Side-chain recognition between a nanobody and bacterial glycogen synthase

Target, bacterial glycogen synthase: MRDLPDGRIRYYGAVNPAARPGEMAGRRLVREWSPQTSRTRTWHETLDHAGNIRQIRPETKFTGGNKVHYQFDTNRKYIGQW

Starting nanobody, numbered sequentially along its chain: EVQLVESGGGLVQPGGSLTLSCAASGSNSIFEYMAWYRQAPGKKRELVAEIYVDGDKDYMDSVKGRFTISRDNAKNSVYLQMNSLRAEDTAVYYCAADRTTRNGRVISHWGQGTLVTVSS

Predicted complex (target, then binder):
């Protein structure tokens, strides 16, 4: 659990390890609550072994049930989506 | 070192429009969260609009329907389209952005501000 400077509270789930050895270490669930909006947001993060966020997948209800995967390189620069 | 740089502020008549832009320099790391705040003289700074990397967004009630926040993940930039401007929208507008470090610490960045004046 992390308190953010503007009062948002973020929860990081445990990293669920990748099923196969490879570039990615695993995936975790992230939830965030905002006191300003009273909204809860949930997304999934895929991490490489250096701890860089390589993929974000939002909560499927937000995307109408389709899973959009936001991709990032080793410098966490956005490189596309699918 | 990351710096956020706002642009697009200026003097505009009531009912007019402005587009604010904010770009990051010094780092290519994506911001998970970006927002626009504003502060009028003698008032506390308030959230105007916020947006996440996936496009999820929200607005303060007084700007809903008039302002639109958007972001360009490839440019690591955030925008605020302000339409139907009113005198009460006069303020210094600040860009804010969050980045999570490899060890999970969240670092918040703020721009220097761009002045928007709505006056006849």
């Amino acid at each position: 659990m992390r308190d953010l400077p503007d009062g948002r509270i973020r929860y990081y789930g445990a990293v669920n390890p990748a099923a196969r050895p490879g570039e990615m270490a695993g995936r975790r669930l992230v939830r965030e609550w905002s006191p300003q909006t009273s909204r809860t947001r949930t997304w999934h993060e895929t991490l490489d072994h250096a701890g860089n966020i390589r993929q974000i997948r939002p909560e499927t209800k937000f995307t109408g049930g389709n899973k959009v995967h936001y991709q990032f390189d080793t410098n966490r620069k956005y490189i596309g989506q699918w | 070192e990351v710096q956020l740089v706002e642009s697009g502020g200026g003097l505009v008549q009531p009912g007019g429009s402005l587009t604010l832009s904010c770009a990051a320099s010094g780092s290519n790391s994506i911001f998970e969260y970006m927002a626009w705040y504003r502060q009028a003289p003698g008032k506390k700074r308030e959230l105007v609009a916020e947006i996440y990397v996936d496009g999820d967004k929200d607005y303060m009630d007084s700007v809903k329907g008039r302002f639109t926040i958007s972001r360009d993940n490839a440019k690591n930039s955030v925008y605020l389209q302000m339409n139907s401007l009113r005198a009460e929208d006069t303020a210094v507008y600040y860009c804010a952005a969050d980045r999570t470090t490899r060890n999970g610490r969240v670092i918040s960045h703020w721009g220097q501000g761009t002045l928007v004046t709505v006056s006849s």

All structures and outcomes here were computed, with each design judged at its predicted interface, and none was measured.

1. The mutation Tyr52→Thr, in the binder's CDR2, was strongly disfavored by the calculation. Tyr52 had hydrogen-bonded to target Glu32 and rested against that residue, Arg41 and Trp43. With threonine, no reliable complex was predicted, perhaps because the short side chain could neither cover this surface nor carry its hydroxyl as far. The starting design remained the incumbent.

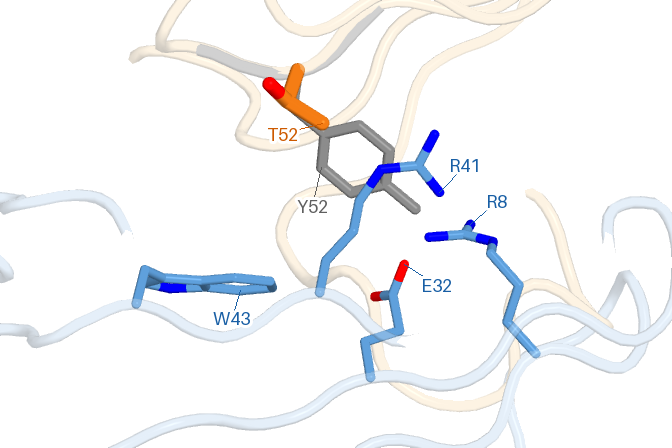
Tyr52→Thr overlaid on the earlier pose near target Arg8, Glu32, Arg41 and Trp43, with the old side chain gray, the new one orange and target residues blue. Throughout, dashed lines are the polar contacts of just the one model drawn; the discussion ignores those that don't recur across predictions.

2. Asn28→Ile, in CDR1, was also strongly disfavored. Asparagine had lain against target Lys77, and the variant could not be placed with confidence. A branched, nonpolar group may have suited this charged loop poorly, although that one contact hardly explained so large an effect.

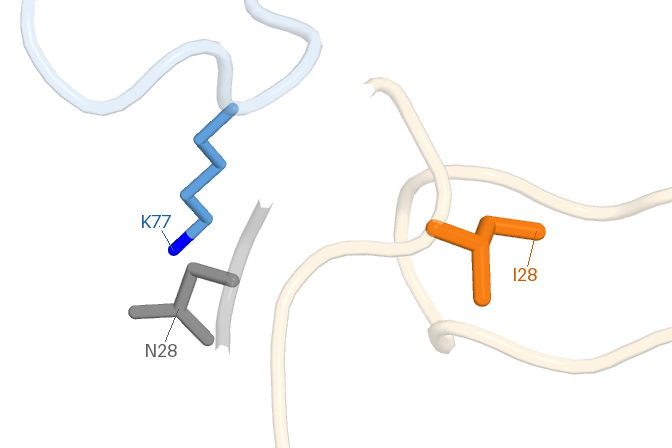
Asn28→Ile overlaid on the earlier pose beside target Lys77.

3. Tyr33→Arg, in CDR1, was favored by the calculation, and this variant became the incumbent. Like tyrosine, arginine leaned on target Arg8, but it added a salt bridge to target Asp6 that apparently outweighed the closeness of two positive charges. Binder Tyr52 also gained a hydrogen bond to target Arg8.

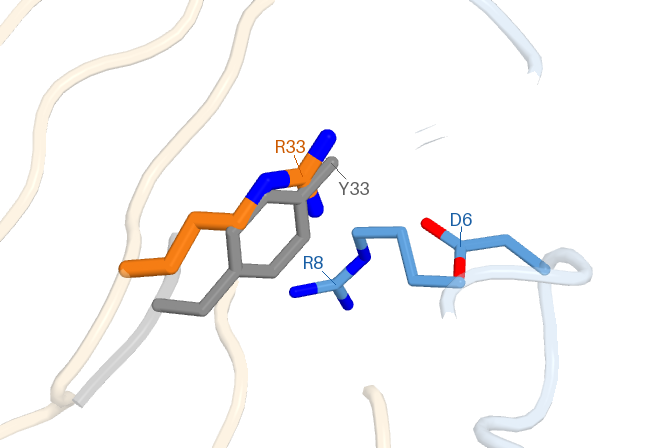
Tyr33→Arg with target Asp6 and Arg8.

4. Arg33→Asp in CDR1 was paired with Ser108→Leu in CDR3, and the calculation strongly disfavored the result. No dependable pose emerged. Aspartate would have placed a negative charge near target Asp6, the former salt-bridge partner. Ser108 had only grazed target Pro5, making position 33 the likelier cause, though the two were not separated.

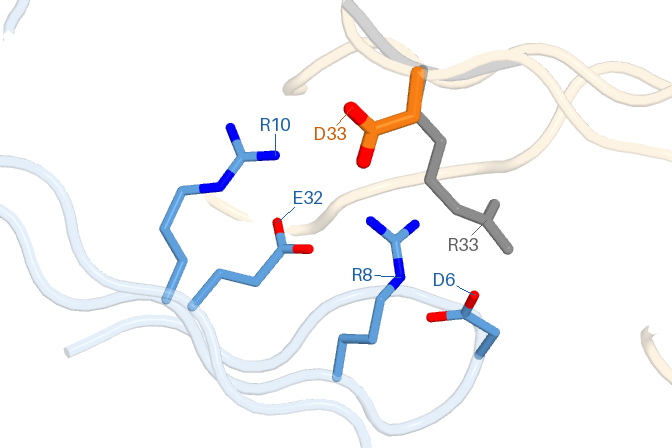
Arg33→Asp overlaid on the earlier pose among target Asp6, Arg8, Arg10 and Glu32.

5. A variant combining Ile30→Phe in CDR1, Glu50→Tyr in CDR2 and Val106→Phe in CDR3 was favored, and all three mutations were carried forward. Phe30 kept the contacts with target Phe72 and Arg76 and reached target Ile53 and Ile56, plausibly filling a hydrophobic patch more fully. Tyr50 exchanged a salt bridge to target Arg41 for contact with Thr37 and a hydrogen bond to Arg39. Phe106 covered target Leu4 and Pro5, as valine had. No single mutation could be credited.

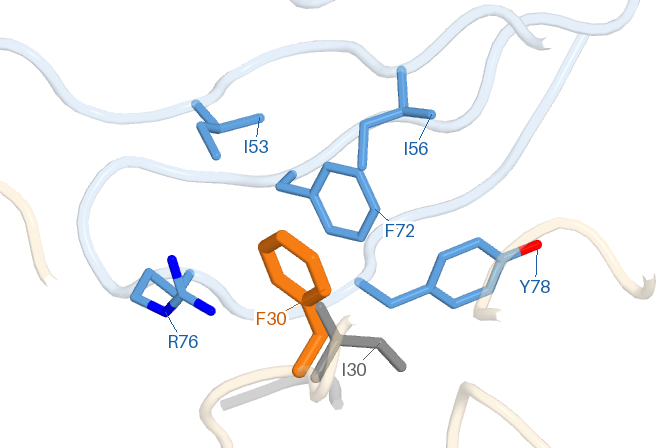
Ile30→Phe with target Ile53, Ile56, Phe72, Arg76 and Tyr78.

6. Together, Arg33→Lys in CDR1 and Tyr52→Ile in CDR2 were heavily disfavored. The prediction gave no trustworthy arrangement of the two chains. Lysine preserved the charge that had paired with target Asp6, but isoleucine could not supply tyrosine's hydrogen bonds to target Arg8 and Glu32, which may have been the greater loss.

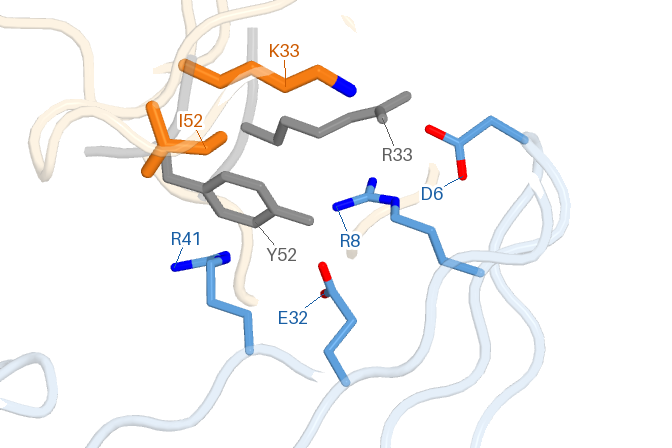
Arg33→Lys and Tyr52→Ile with target Asp6, Arg8, Glu32 and Arg41.

7. Three conservative CDR1 mutations, Phe30→Tyr, Glu32→Asp and Arg33→Lys, were disfavored as a group. Tyr30 hydrogen-bonded to target Arg76 but lost contact with target Ile53. The shorter Asp32 gave up a salt bridge to target Arg10, and Lys33 lost the bridge to target Asp6 while staying near the positive Arg8. Keeping a charge was apparently insufficient when reach and shape changed.

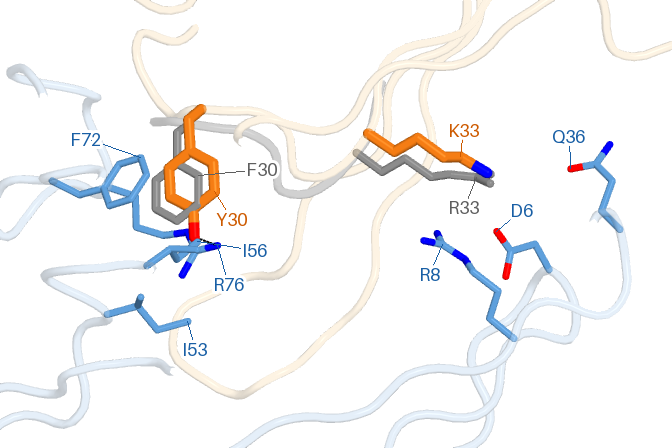
Phe30→Tyr and Arg33→Lys with target Asp6, Arg8, Ile53, Ile56, Phe72 and Arg76.

8. Tyr52→Phe, alone in CDR2, was disfavored by the calculation. The ring still met target Arg41, but the hydrogen bonds to target Arg8 and Glu32 disappeared, along with the packing against the latter. Since only a hydroxyl had been removed, the comparison suggested that this group contributed in its own right.

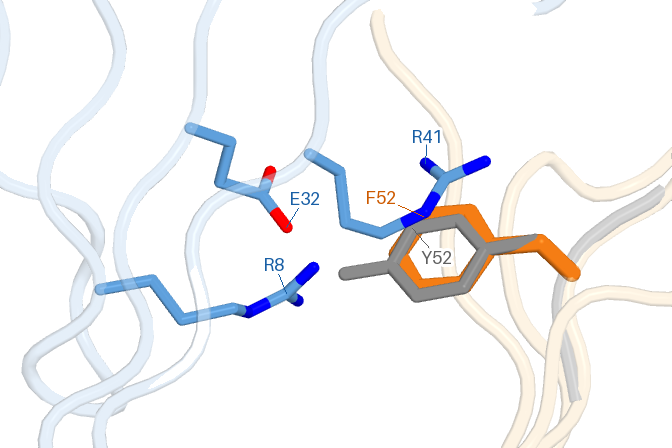
Tyr52→Phe with target Arg8, Glu32 and Arg41.

9. With Arg33→Gly in CDR1 and Tyr52→His in CDR2, the design was strongly disfavored. Its placement on the target was uncertain. Glycine left no side chain to pair with target Asp6, and histidine was probably too short to link target Arg8 and Glu32 as tyrosine had.

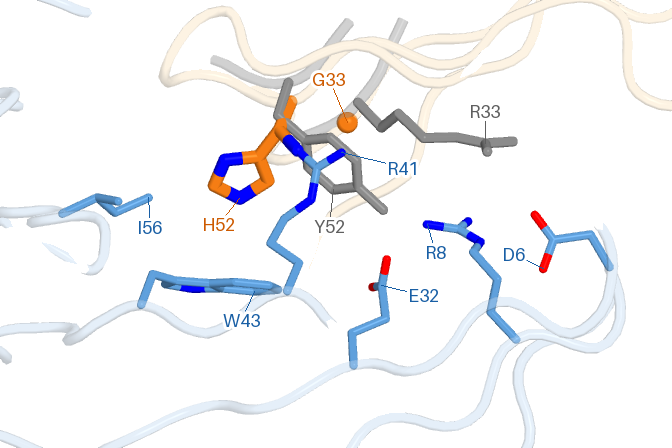
Tyr52→His and Arg33→Gly with target Asp6, Arg8, Glu32, Arg41, Trp43 and Ile56.

10. Phe30→Tyr in CDR1, Asp54→Pro in CDR2 and Arg102→Leu in CDR3 gave a variant that the calculation disfavored by a wide margin. Tyr30 again failed to engage target Ile53. Proline, which lacks both a charge and a backbone amide hydrogen, lost aspartate's salt bridge to target Arg41, its contact with Pro58 and its backbone hydrogen bond to Tyr70. Leu102 touched target Asn52 without arginine's hydrogen bond. Any of these losses could have contributed.

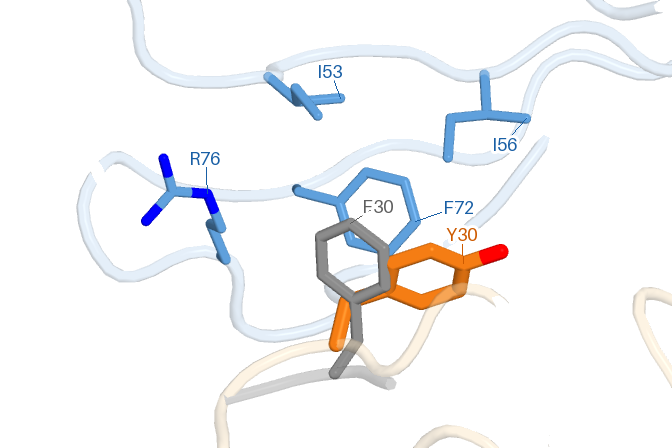
Phe30→Tyr with target Ile53, Ile56, Phe72 and Arg76.

11. Tyr50→Glu and Asp54→Tyr, both in CDR2, were favored together and passed into the incumbent. The restored Glu50 took over the salt bridge to target Arg41 from Asp54. Tyr54 retained the packing against target Pro58 and Tyr70 and the backbone hydrogen bond to the latter, while adding target Trp43 and Phe62. The mutations may have been complementary, one satisfying the arginine while the other joined an aromatic cluster.

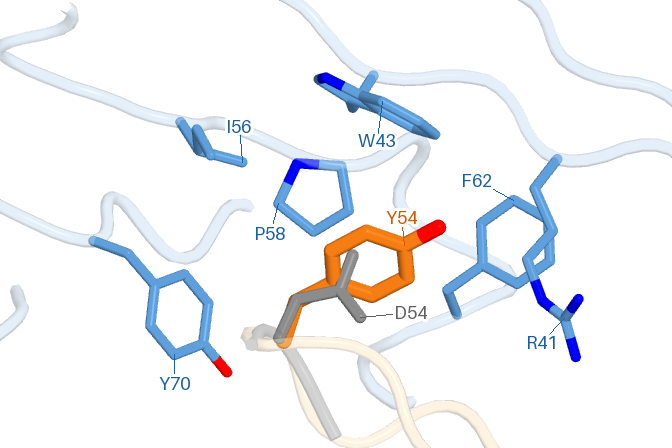
Asp54→Tyr with target Arg41, Trp43, Ile56, Pro58, Phe62 and Tyr70.

12. At the same CDR2 positions, Glu50→Arg with Tyr54→Phe was disfavored. Phe54 reproduced tyrosine's contacts, which pointed to the charge reversal as the probable cause. Arg50 found hydrogen bonds to target Ser34 and Gln36, but it forfeited the salt bridge and sat near the like charges of target Arg8 and Arg41. Binder Tyr52 also lost its hydrogen bond to target Arg8.

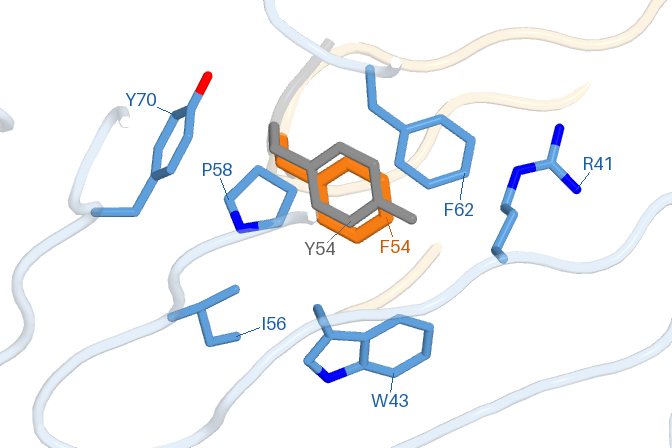
Tyr54→Phe with target Arg41, Trp43, Ile56, Pro58, Phe62 and Tyr70.

13. Ser29→Phe and Phe30→Ser in CDR1 accompanied Tyr54→Asp in CDR2, a combination the calculation disfavored. Phe29 lost serine's hydrogen bond to target Arg76, and Ser30 fell short of target Ile53 and Ile56. Asp54 regained its bridge to target Arg41 but surrendered Trp43 and Phe62. Reduced hydrophobic contact was a plausible explanation, though binder Arg33 also lost its bridge to target Asp6.

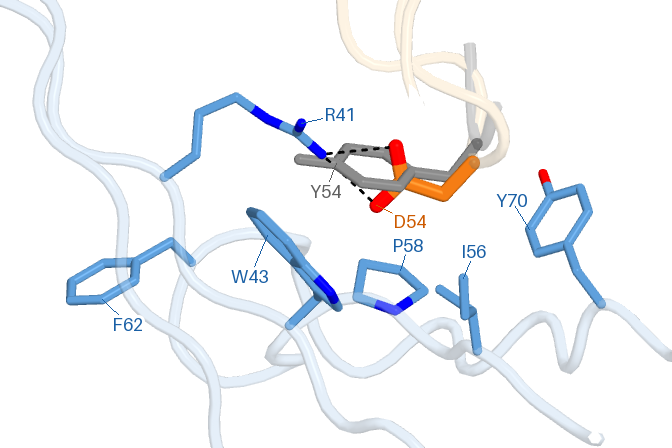
Tyr54→Asp with target Arg41, Trp43, Ile56, Pro58, Phe62 and Tyr70.

14. The CDR2 pair Glu50→Val and Asp56→Met was strongly disfavored. Both acids had formed salt bridges to target Arg41, and Asp56 had made another to target Arg39. Val50 held no consistent contact, while Met56 simply lay against target Arg41 and Phe62. A new bridge from binder Asp58 to target Arg41 seemed insufficient to compensate on this basic surface.

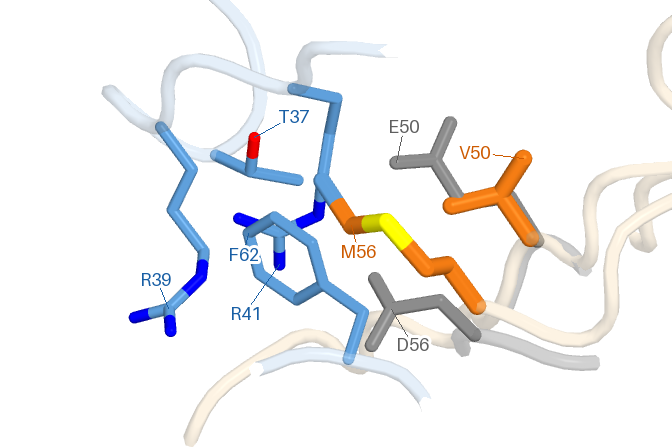
Asp56→Met and Glu50→Val with target Thr37, Arg39, Arg41 and Phe62.

15. Val53→Ile, in CDR2, was essentially neutral in the calculation, and the incumbent kept its valine. Both side chains nestled against target Ile56 and Phe72, so the extra carbon found no new partner.

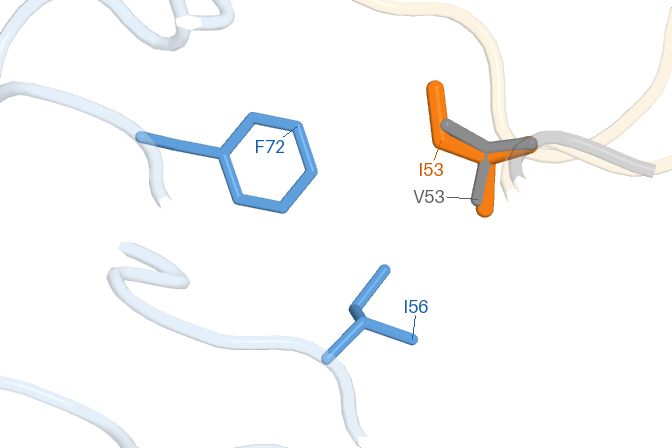
Val53→Ile with target Ile56 and Phe72.

16. When Glu32→Val in CDR1 was joined with Asp98→Lys in CDR3, the variant was heavily disfavored. No reliable complex was obtained. Binder Glu32 and Asp98 had paired with target Arg10 and Arg8, respectively, while lying near the negative target residues Glu45 and Asp6. The salt bridges were presumably worth more than relief from those repulsions, although neither mutation was tried alone.

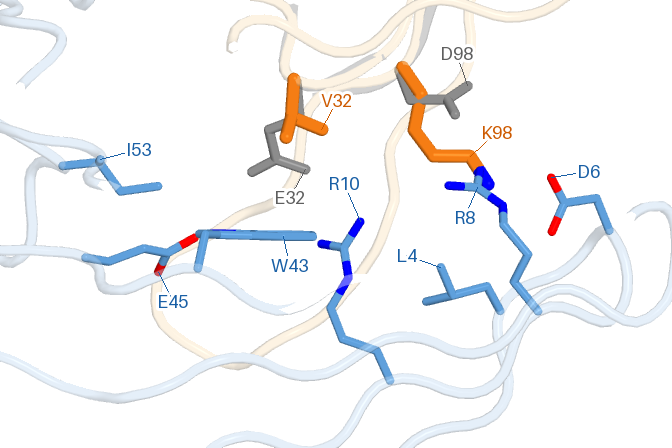
Glu32→Val and Asp98→Lys overlaid on the earlier pose near target Asp6, Arg8, Arg10 and Glu45.

The best design overall was variant 11, which the calculation strongly favored over the start. It carried Ile30→Phe, Tyr33→Arg, Asp54→Tyr and Val106→Phe, with position 50 back at glutamate, and its interface was predicted with confidence.

Final nanobody: EVQLVESGGGLVQPGGSLTLSCAASGSNSFFERMAWYRQAPGKKRELVAEIYVYGDKDYMDSVKGRFTISRDNAKNSVYLQMNSLRAEDTAVYYCAADRTTRNGRFISHWGQGTLVTVSS

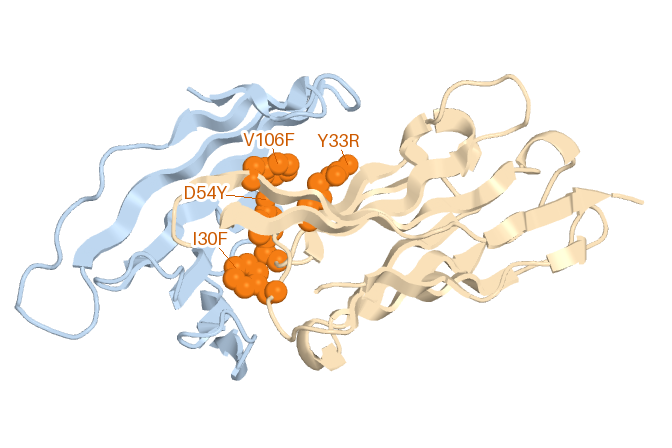
The final complex, with the target pale blue, the binder pale orange and the side chains that differ from the start as orange spheres.

Against this target, the predictions favored aromatic packing surrounded by well-placed charges. Binder position 52 called for tyrosine, with its ring against target Arg41 and Trp43 and its hydroxyl serving target Arg8 and Glu32. Arginine at binder position 33, paired with target Asp6, was the only mutation favored in isolation. Favored combinations placed Phe30 against target Ile53, Ile56 and Phe72, Tyr54 among target Trp43, Pro58, Phe62 and Tyr70, and Phe106 over target Leu4 and Pro5. Acids at binder positions 32, 50, 56, 58 and 98 answered target Arg8, Arg10, Arg39 and Arg41, while binder position 53 accepted valine or isoleucine.

The predictions argued against replacing binder Tyr52 or exchanging Asn28 for isoleucine. On the evidence of combined mutations, they also disfavored removing or reversing the charges that faced the target's arginines, substituting binder Arg33 even with lysine, putting serine or tyrosine at position 30, and introducing proline at position 54.